# Side chains at the interface of a lumazine synthase minibinder

The starting design is a 77-residue minibinder that sets a strand and its neighbouring loops against helices and loops of 6,7-dimethyl-8-ribityllumazine synthase. Nothing here has been assayed: all structures and effects on binding are a model's predictions.

Target: MRIALVVARFYEDLAERLEAGARAVLAESGITDLETFDVPGAYELPMAAKLAAESGRYAAVVCLGAVIRGETSHYDYVCGEAARGIQTVQLETGVPCSFGVLTVDTLHQALARSGGDKRDSGRHAAEAVLALLAVKQRLATAG

Starting binder: MKVYYDKKGKNLFLVNDEGKVLAVGEEVEDKDALKKANEYAAEANEIGLEEFRKKYPKVVIFLPDFDASKYTELEVV

On that binder strand, Ile61 rests against target Asp13, Leu14 and Leu107, while Phe62 makes a backbone hydrogen bond to target Asp13, which also pairs with binder Arg53. The following binder loop covers target Phe10 and Tyr11. Below, target residues are always labelled as such, and each mutant is built on, and compared with, the best design so far.

## The loops facing target Arg17 and His108

The first mutant has leucine in place of Gly25 and glutamine in place of Lys58. Gly25 makes a backbone hydrogen bond to target His108, and Lys58 grazes target Arg17 and Leu111. With these substitutions, the binder is predicted to bind far less tightly. No reliable bound arrangement emerges. Leucine may not fit where glycine does, but the two effects cannot be separated.

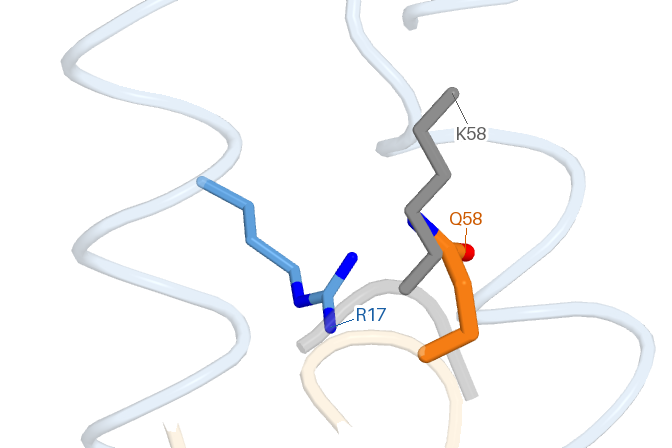
Glutamine (orange) in place of Lys58 (gray), with target Arg17 in blue. Only one of the repeated predictions is pictured each time, with dashes for its possible hydrogen bonds; the text follows the consensus of the predictions, so the two can differ.

Next come asparagine in place of Glu27, which lies against target His108, and isoleucine in place of Lys58, at the fringe of target Arg17 and Leu111. The pair leaves the design a much weaker predicted binder. Its position on the target becomes uncertain, so there are no new contacts to explain the loss.

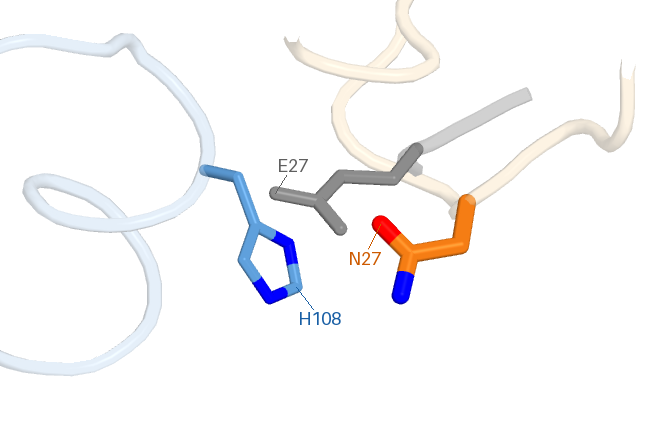
Asparagine in place of Glu27, with target His108.

Another mutant has alanine in place of Pro57 and tyrosine in place of Phe62. The old residues make backbone hydrogen bonds to target Arg17 and Asp13, respectively. Once both changes are made, binding is expected to increase, and they are carried forward. Tyr62 keeps its backbone bond, while Ala57 only brushes target Arg17. Elsewhere, Arg53 gains a salt bridge to target Glu16, and Glu27 eases off target His108. Removing proline may let the loop settle differently, though either substitution could be responsible.

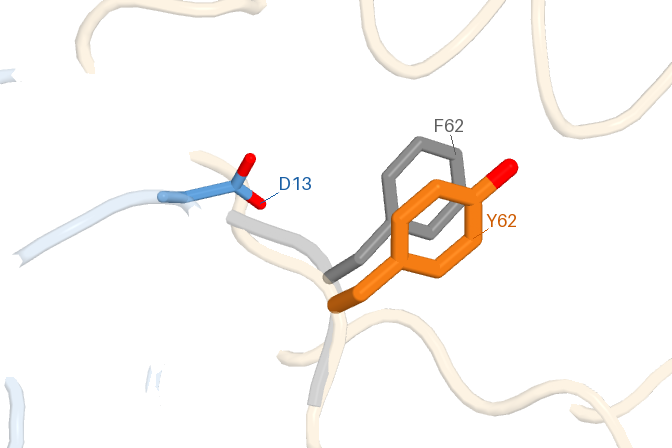
Tyrosine in place of Phe62, with target Asp13.

Now take proline in place of Lys58, which skims target Arg17 and Leu111, and leucine in place of Lys70, currently without a steady partner. Put simply, the modelled binder sticks less tightly. Yet Pro58 lies against target Arg17 and makes a backbone hydrogen bond to it, and Leu70 meets target Glu71. Those contacts don't explain the decline, although losing positive charge near a glutamate might contribute.

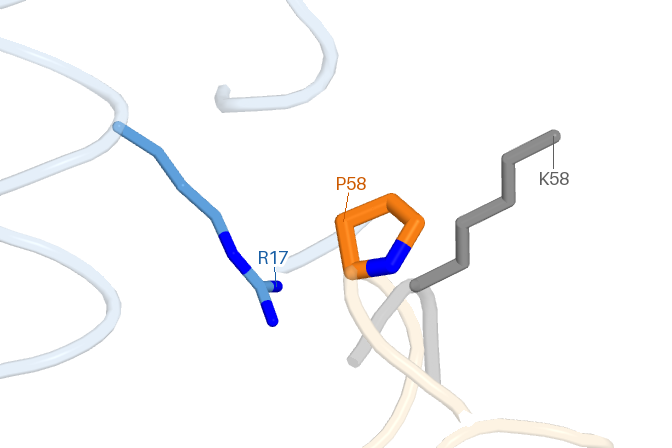
Proline in place of Lys58, with target Arg17.

## Target Phe10, Tyr11 and the surrounding rim

This mutant carries methionine in place of Glu27, now only just reaching target His108, and arginine in place of Pro64, which sits against target Phe10 and Tyr11. With this pair, the computed binding is far weaker. The model cannot place the binder convincingly. Proline offers aromatic rings a compact nonpolar surface that a long, charged arginine may not replace, but the methionine could matter too.

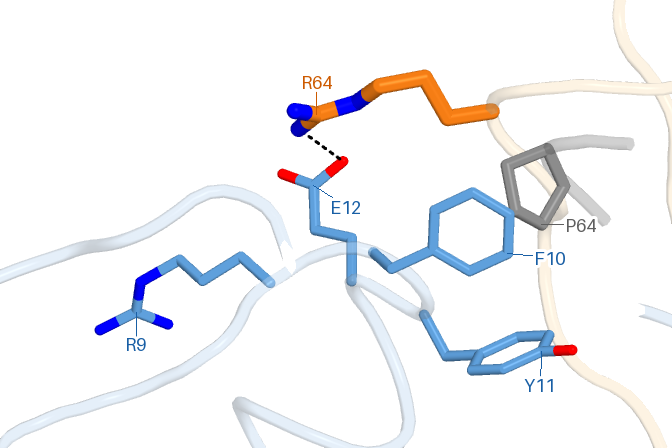
Arginine in place of Pro64, with target Arg9, Phe10, Tyr11 and Glu12.

Methionine in place of Ala23 comes with phenylalanine in place of Lys58. Both old contacts are faint, Ala23 with target Leu107 and Lys58 with target Arg17 and Leu111. The changes leave a far weaker binder in the prediction. There is no dependable complex to inspect, so crowding by the bulkier side chains is only a guess.

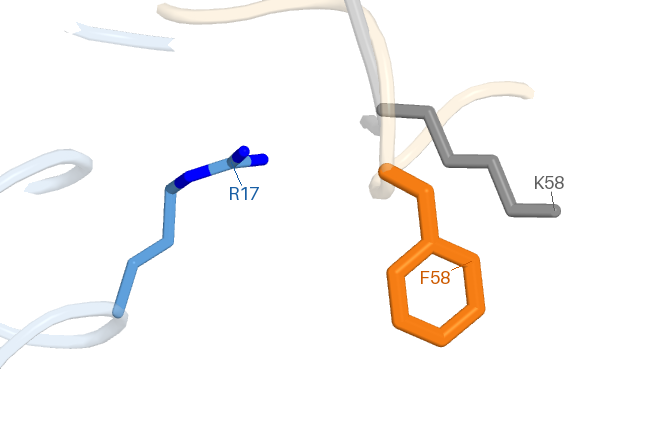
Phenylalanine in place of Lys58, with target Arg17.

The next has glutamate in place of Asp30, a helix residue with no steady target contact, and tyrosine in place of Leu63, which now just grazes target Tyr11. For this mutant, binding is expected to increase relative to the best design so far, and both substitutions stay. Tyr63 settles against target Tyr11, and Glu27 returns to target His108. Glu30 still has no partner, so the aromatic pairing is the likelier cause, although it is not tested alone.

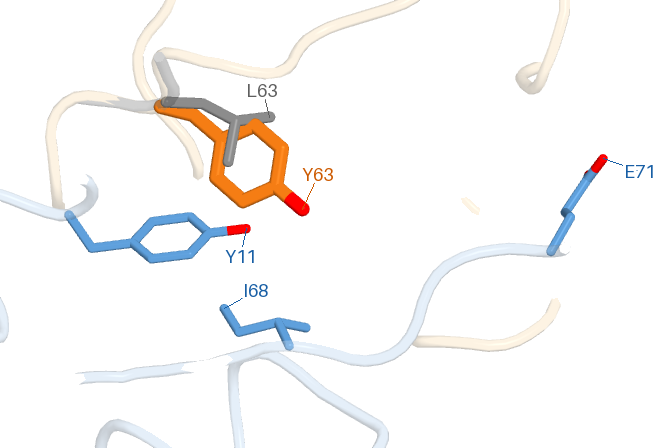
Tyrosine in place of Leu63, with target Tyr11, Ile68 and Glu71.

Then comes arginine in place of Lys70, which by now leans on target Glu71. This substitution alone is predicted to make the binder stick more tightly, and it is kept. Arg70 touches the same glutamate. Its broad, positively charged guanidinium group may cover the acidic residue better, though no salt bridge is seen.

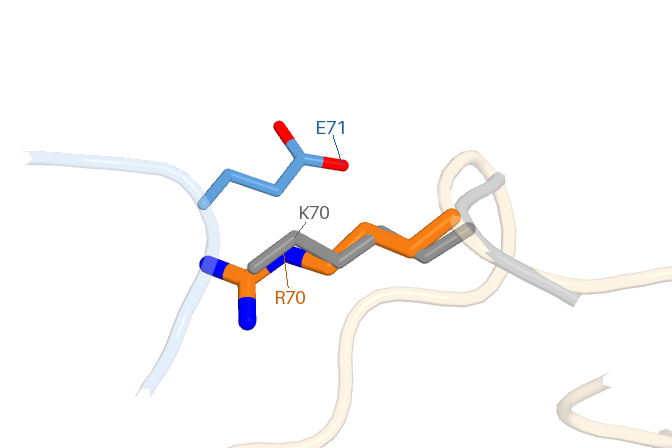
Arginine in place of Lys70, with target Glu71.

## Around target Leu107, Leu111 and Glu71

Methionine in place of Glu27 is now combined with glutamine in place of Ile61. Glu27 rests on target His108, and Ile61 on target Asp13, Leu14 and Leu107. With both substitutions, the binder is expected to hold far less tightly. It finds no trustworthy placement. A polar amide probably suits the target's leucines poorly, although this pair cannot establish that.

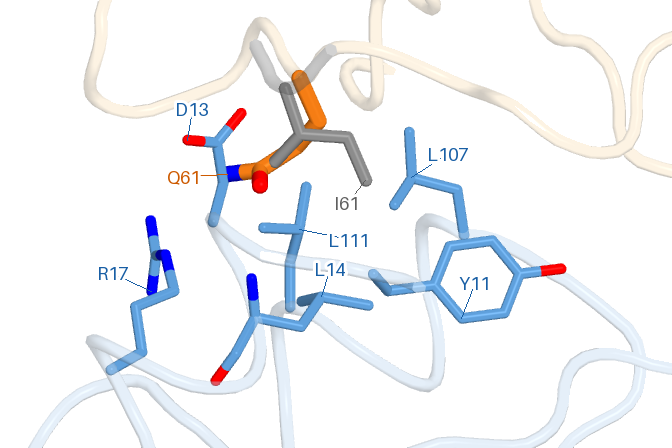
Glutamine in place of Ile61, with target residues including Asp13, Leu14 and Leu107.

Consider tyrosine in place of Ala23, a strand residue in light contact with target Leu107. It leaves the design a much weaker predicted binder. Tyr23 does press against that leucine, and Arg53 picks up a salt bridge to target Glu16, but Glu27 loses its packing against target His108. The large ring plausibly shifts the binder out of its preferred seat, so closer local contact need not mean a better overall fit.

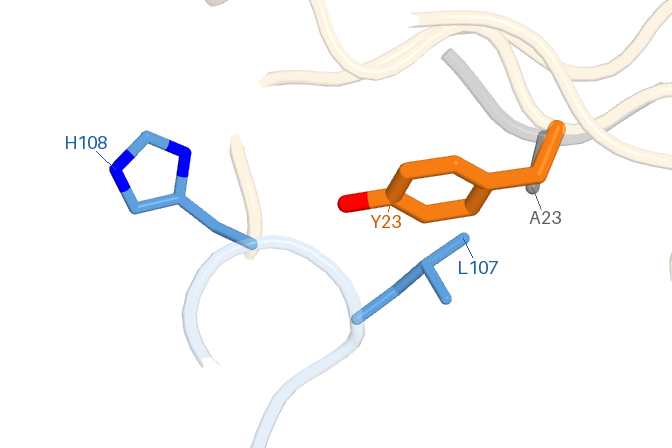
Tyrosine in place of Ala23, with target Leu107 and His108.

Another mutant joins tyrosine in place of Ala23, beside target Leu107, to lysine in place of Ile61, which contacts target Asp13, Leu14 and Leu107. Once both are present, computed binding falls sharply. No clear docking position remains. The tyrosine is already costly alone, and a charge among the target's leucines may compound the problem.

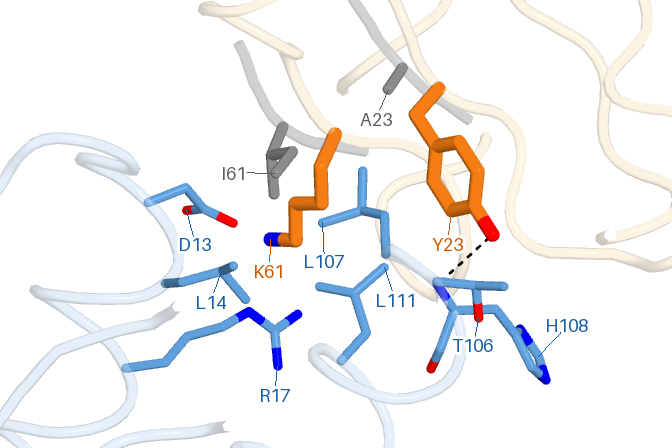
Lysine in place of Ile61 and tyrosine in place of Ala23, with target residues including Asp13, Leu14, Leu107 and His108.

Serine in place of Val59 changes a loop residue that hardly reaches target Leu111. Put simply, the modelled binder sticks about as before, and valine is retained. Ser59 makes the same glancing contact, suggesting that little depends on a hydrophobic side chain here.

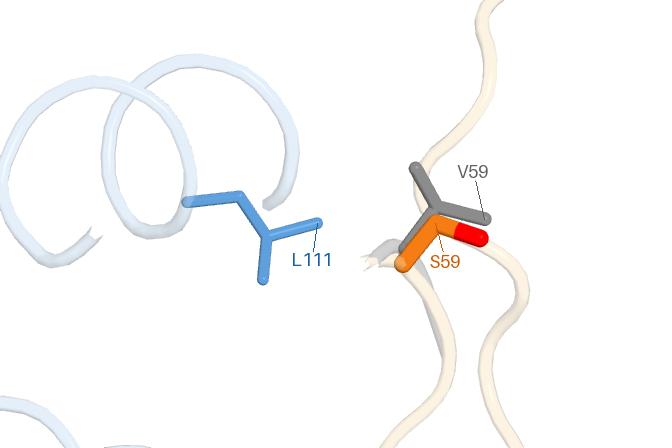
Serine in place of Val59, with target Leu111.

Asparagine in place of Asp67 removes a charge from a loop position with no lasting target contact. With it, predicted binding is about equally tight, and aspartate stays. Asn67 brushes target Glu71, probably too lightly to matter.

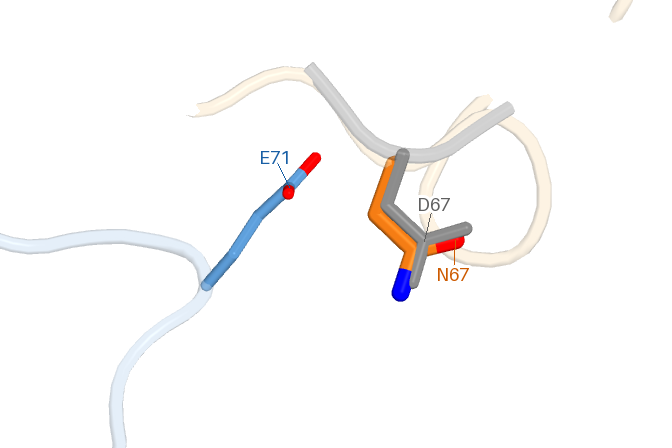
Asparagine in place of Asp67, with target Glu71.

## The target helix carrying Asp13 and Arg17

Next are methionine in place of Ala23, which skims target Leu107, and glutamine in place of Tyr62, which makes a backbone hydrogen bond to target Asp13. Together they leave a weaker binder in the model. Gln62 preserves that bond, and Met23 lies against target Leu107. However, Glu27 comes off target His108, Asp65 comes off target Phe10, and Lys58 loses the backbone hydrogen bond it has by now formed with target Arg17. These scattered losses suggest a shifted binder, perhaps from bulk at position 23, though removing the ring at 62 may contribute.

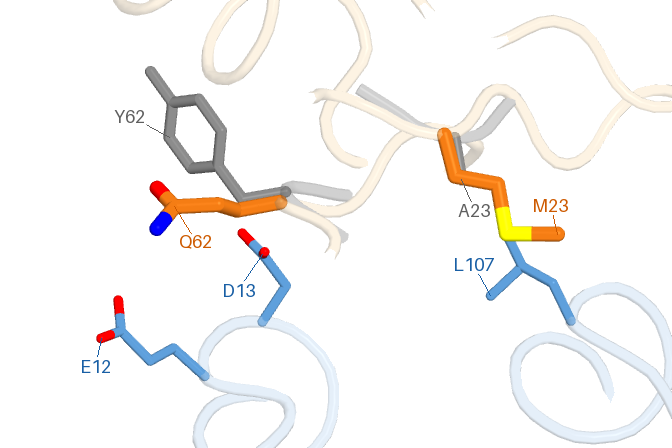
Glutamine in place of Tyr62 and methionine in place of Ala23, with target Glu12, Asp13 and Leu107.

Valine in place of Arg53 alters the helix residue that forms a salt bridge with target Asp13. For this mutant, binding is expected to drop far below that of the best design so far. Val53 makes no steady target contact. It has neither the reach nor the charge to pair with aspartate, which likely explains the loss.

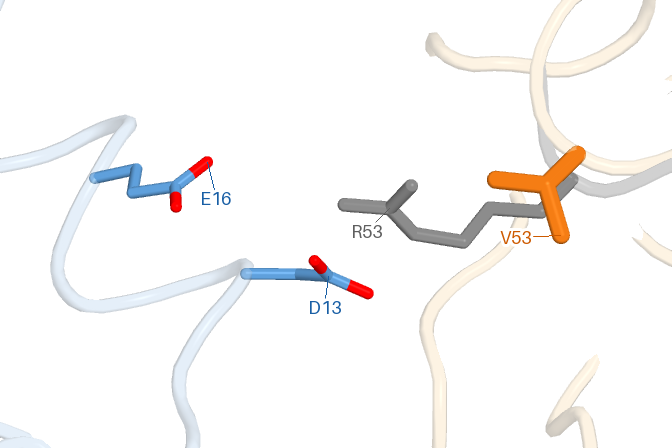
Valine in place of Arg53, with target Asp13 and Glu16.

Glutamine in place of Ile61 now appears alone, at the position touching target Asp13, Leu14 and Leu107. In short, it is predicted to make the binder stick far less tightly. Gln61 contacts target Asp13, Leu107 and Leu111 but no longer target Leu14, and Lys58 loses its backbone bond to target Arg17. Branched, nonpolar isoleucine seems to fill this patch in a way that a polar amide cannot.

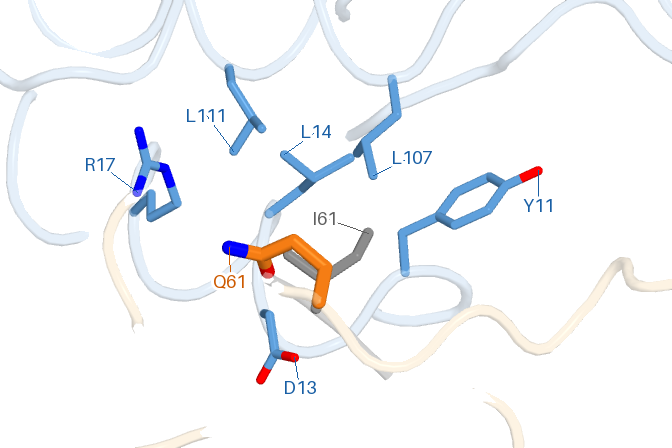
Glutamine in place of Ile61, with target residues including Asp13, Leu14, Leu107 and Leu111.

The following mutant has aspartate in place of Glu27, which meets target His108, and lysine in place of Ile61, seated on target Asp13, Leu14 and Leu107. With these changes, modelled binding is far weaker. The bound arrangement is unresolved. Lysine could in principle pair with target Asp13, but the neighbouring leucines probably disfavor its charge, and the shorter side chain at 27 may also matter.

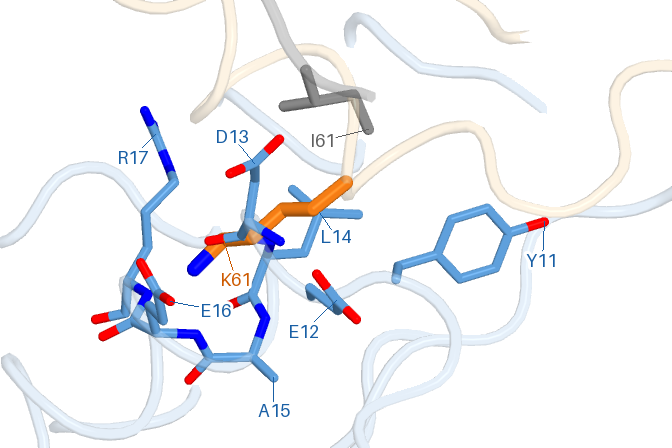
Lysine in place of Ile61, laid onto the earlier design's pose, with target Tyr11 through Arg17.

Lysine in place of Arg53, the salt-bridge partner of target Asp13, comes with alanine in place of Val60, a strand residue without steady target contact. The pair leaves a stronger predicted binder and is carried forward. Lys53 keeps the salt bridge, and Ala60 still has no target partner. This fits a need for positive charge at 53, but the contacts explain neither the gain nor which substitution supplies it.

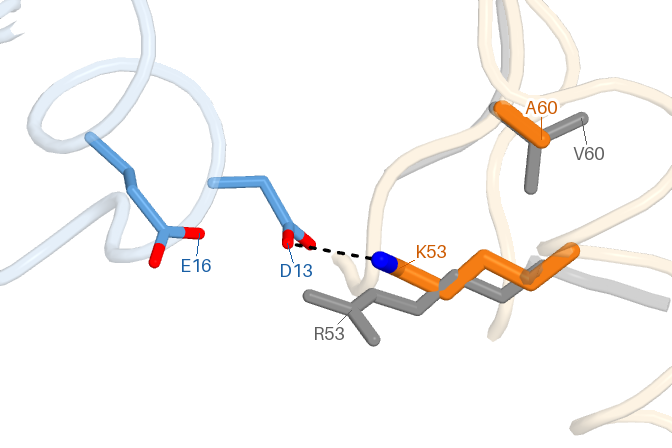
Lysine in place of Arg53 and alanine in place of Val60, with target Asp13 and Glu16.

Now take tyrosine in place of Lys58, which makes a backbone hydrogen bond to target Arg17, and leucine in place of Arg70, which rests on target Glu71. Once both are introduced, binding is expected to decrease. The new residues preserve both contacts, so the cause may be the loss of positive charge, particularly beside target Glu71.

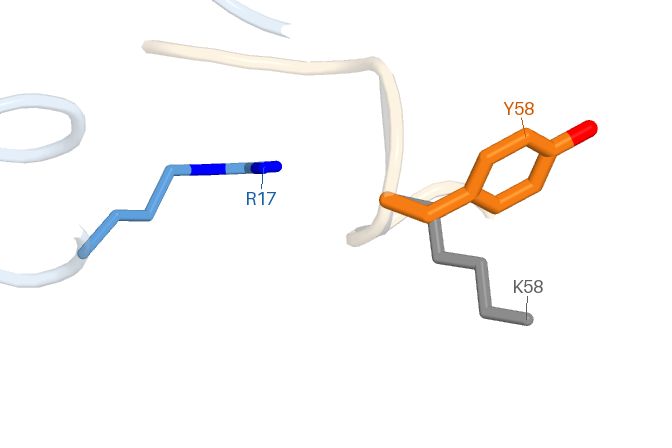
Tyrosine in place of Lys58, with target Arg17.

## The interface as a whole

The best design overall carries Glu30, Lys53, Ala57, Ala60, Tyr62, Tyr63 and Arg70. It is predicted to bind far better than the start, with a confidently modelled interface, although binder Lys8 sits near the like charge of target Arg69.

Final binder: MKVYYDKKGKNLFLVNDEGKVLAVGEEVEEKDALKKANEYAAEANEIGLEEFKKKYAKVAIYYPDFDASRYTELEVV

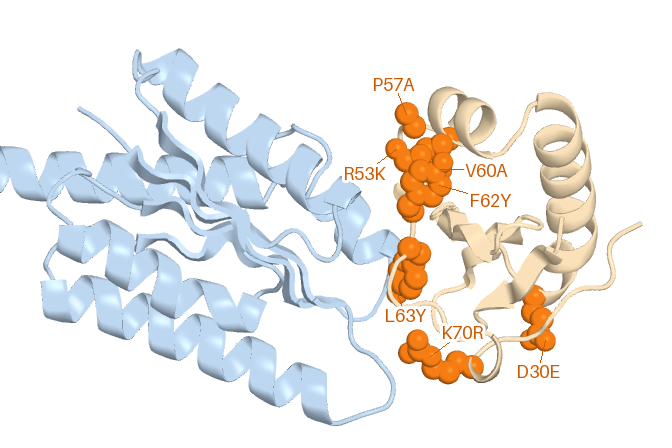
The final complex, with the target pale blue, the binder pale orange and side chains that differ from the start as orange spheres.

Against this target, the predictions favor nonpolar isoleucine at binder position 61, against target Leu14 and Leu107, and a long, positive side chain at 53, paired with target Asp13. They also favor small alanine at 23 and arginine at 70, beside target Glu71. Single substitutions support each of these choices. Paired changes suggest tyrosine at 63 and proline at 64 for the aromatic patch of target Phe10 and Tyr11, while positions 58 and 62 supply backbone hydrogen bonds.

The predictions disfavor bulk at 23, polar or charged residues at 61, and removing the charge at 53. Keeping Gly25, Glu27 and Lys58 looks prudent, since every mutant replacing one of them fares worse, but none of the three is ever changed alone.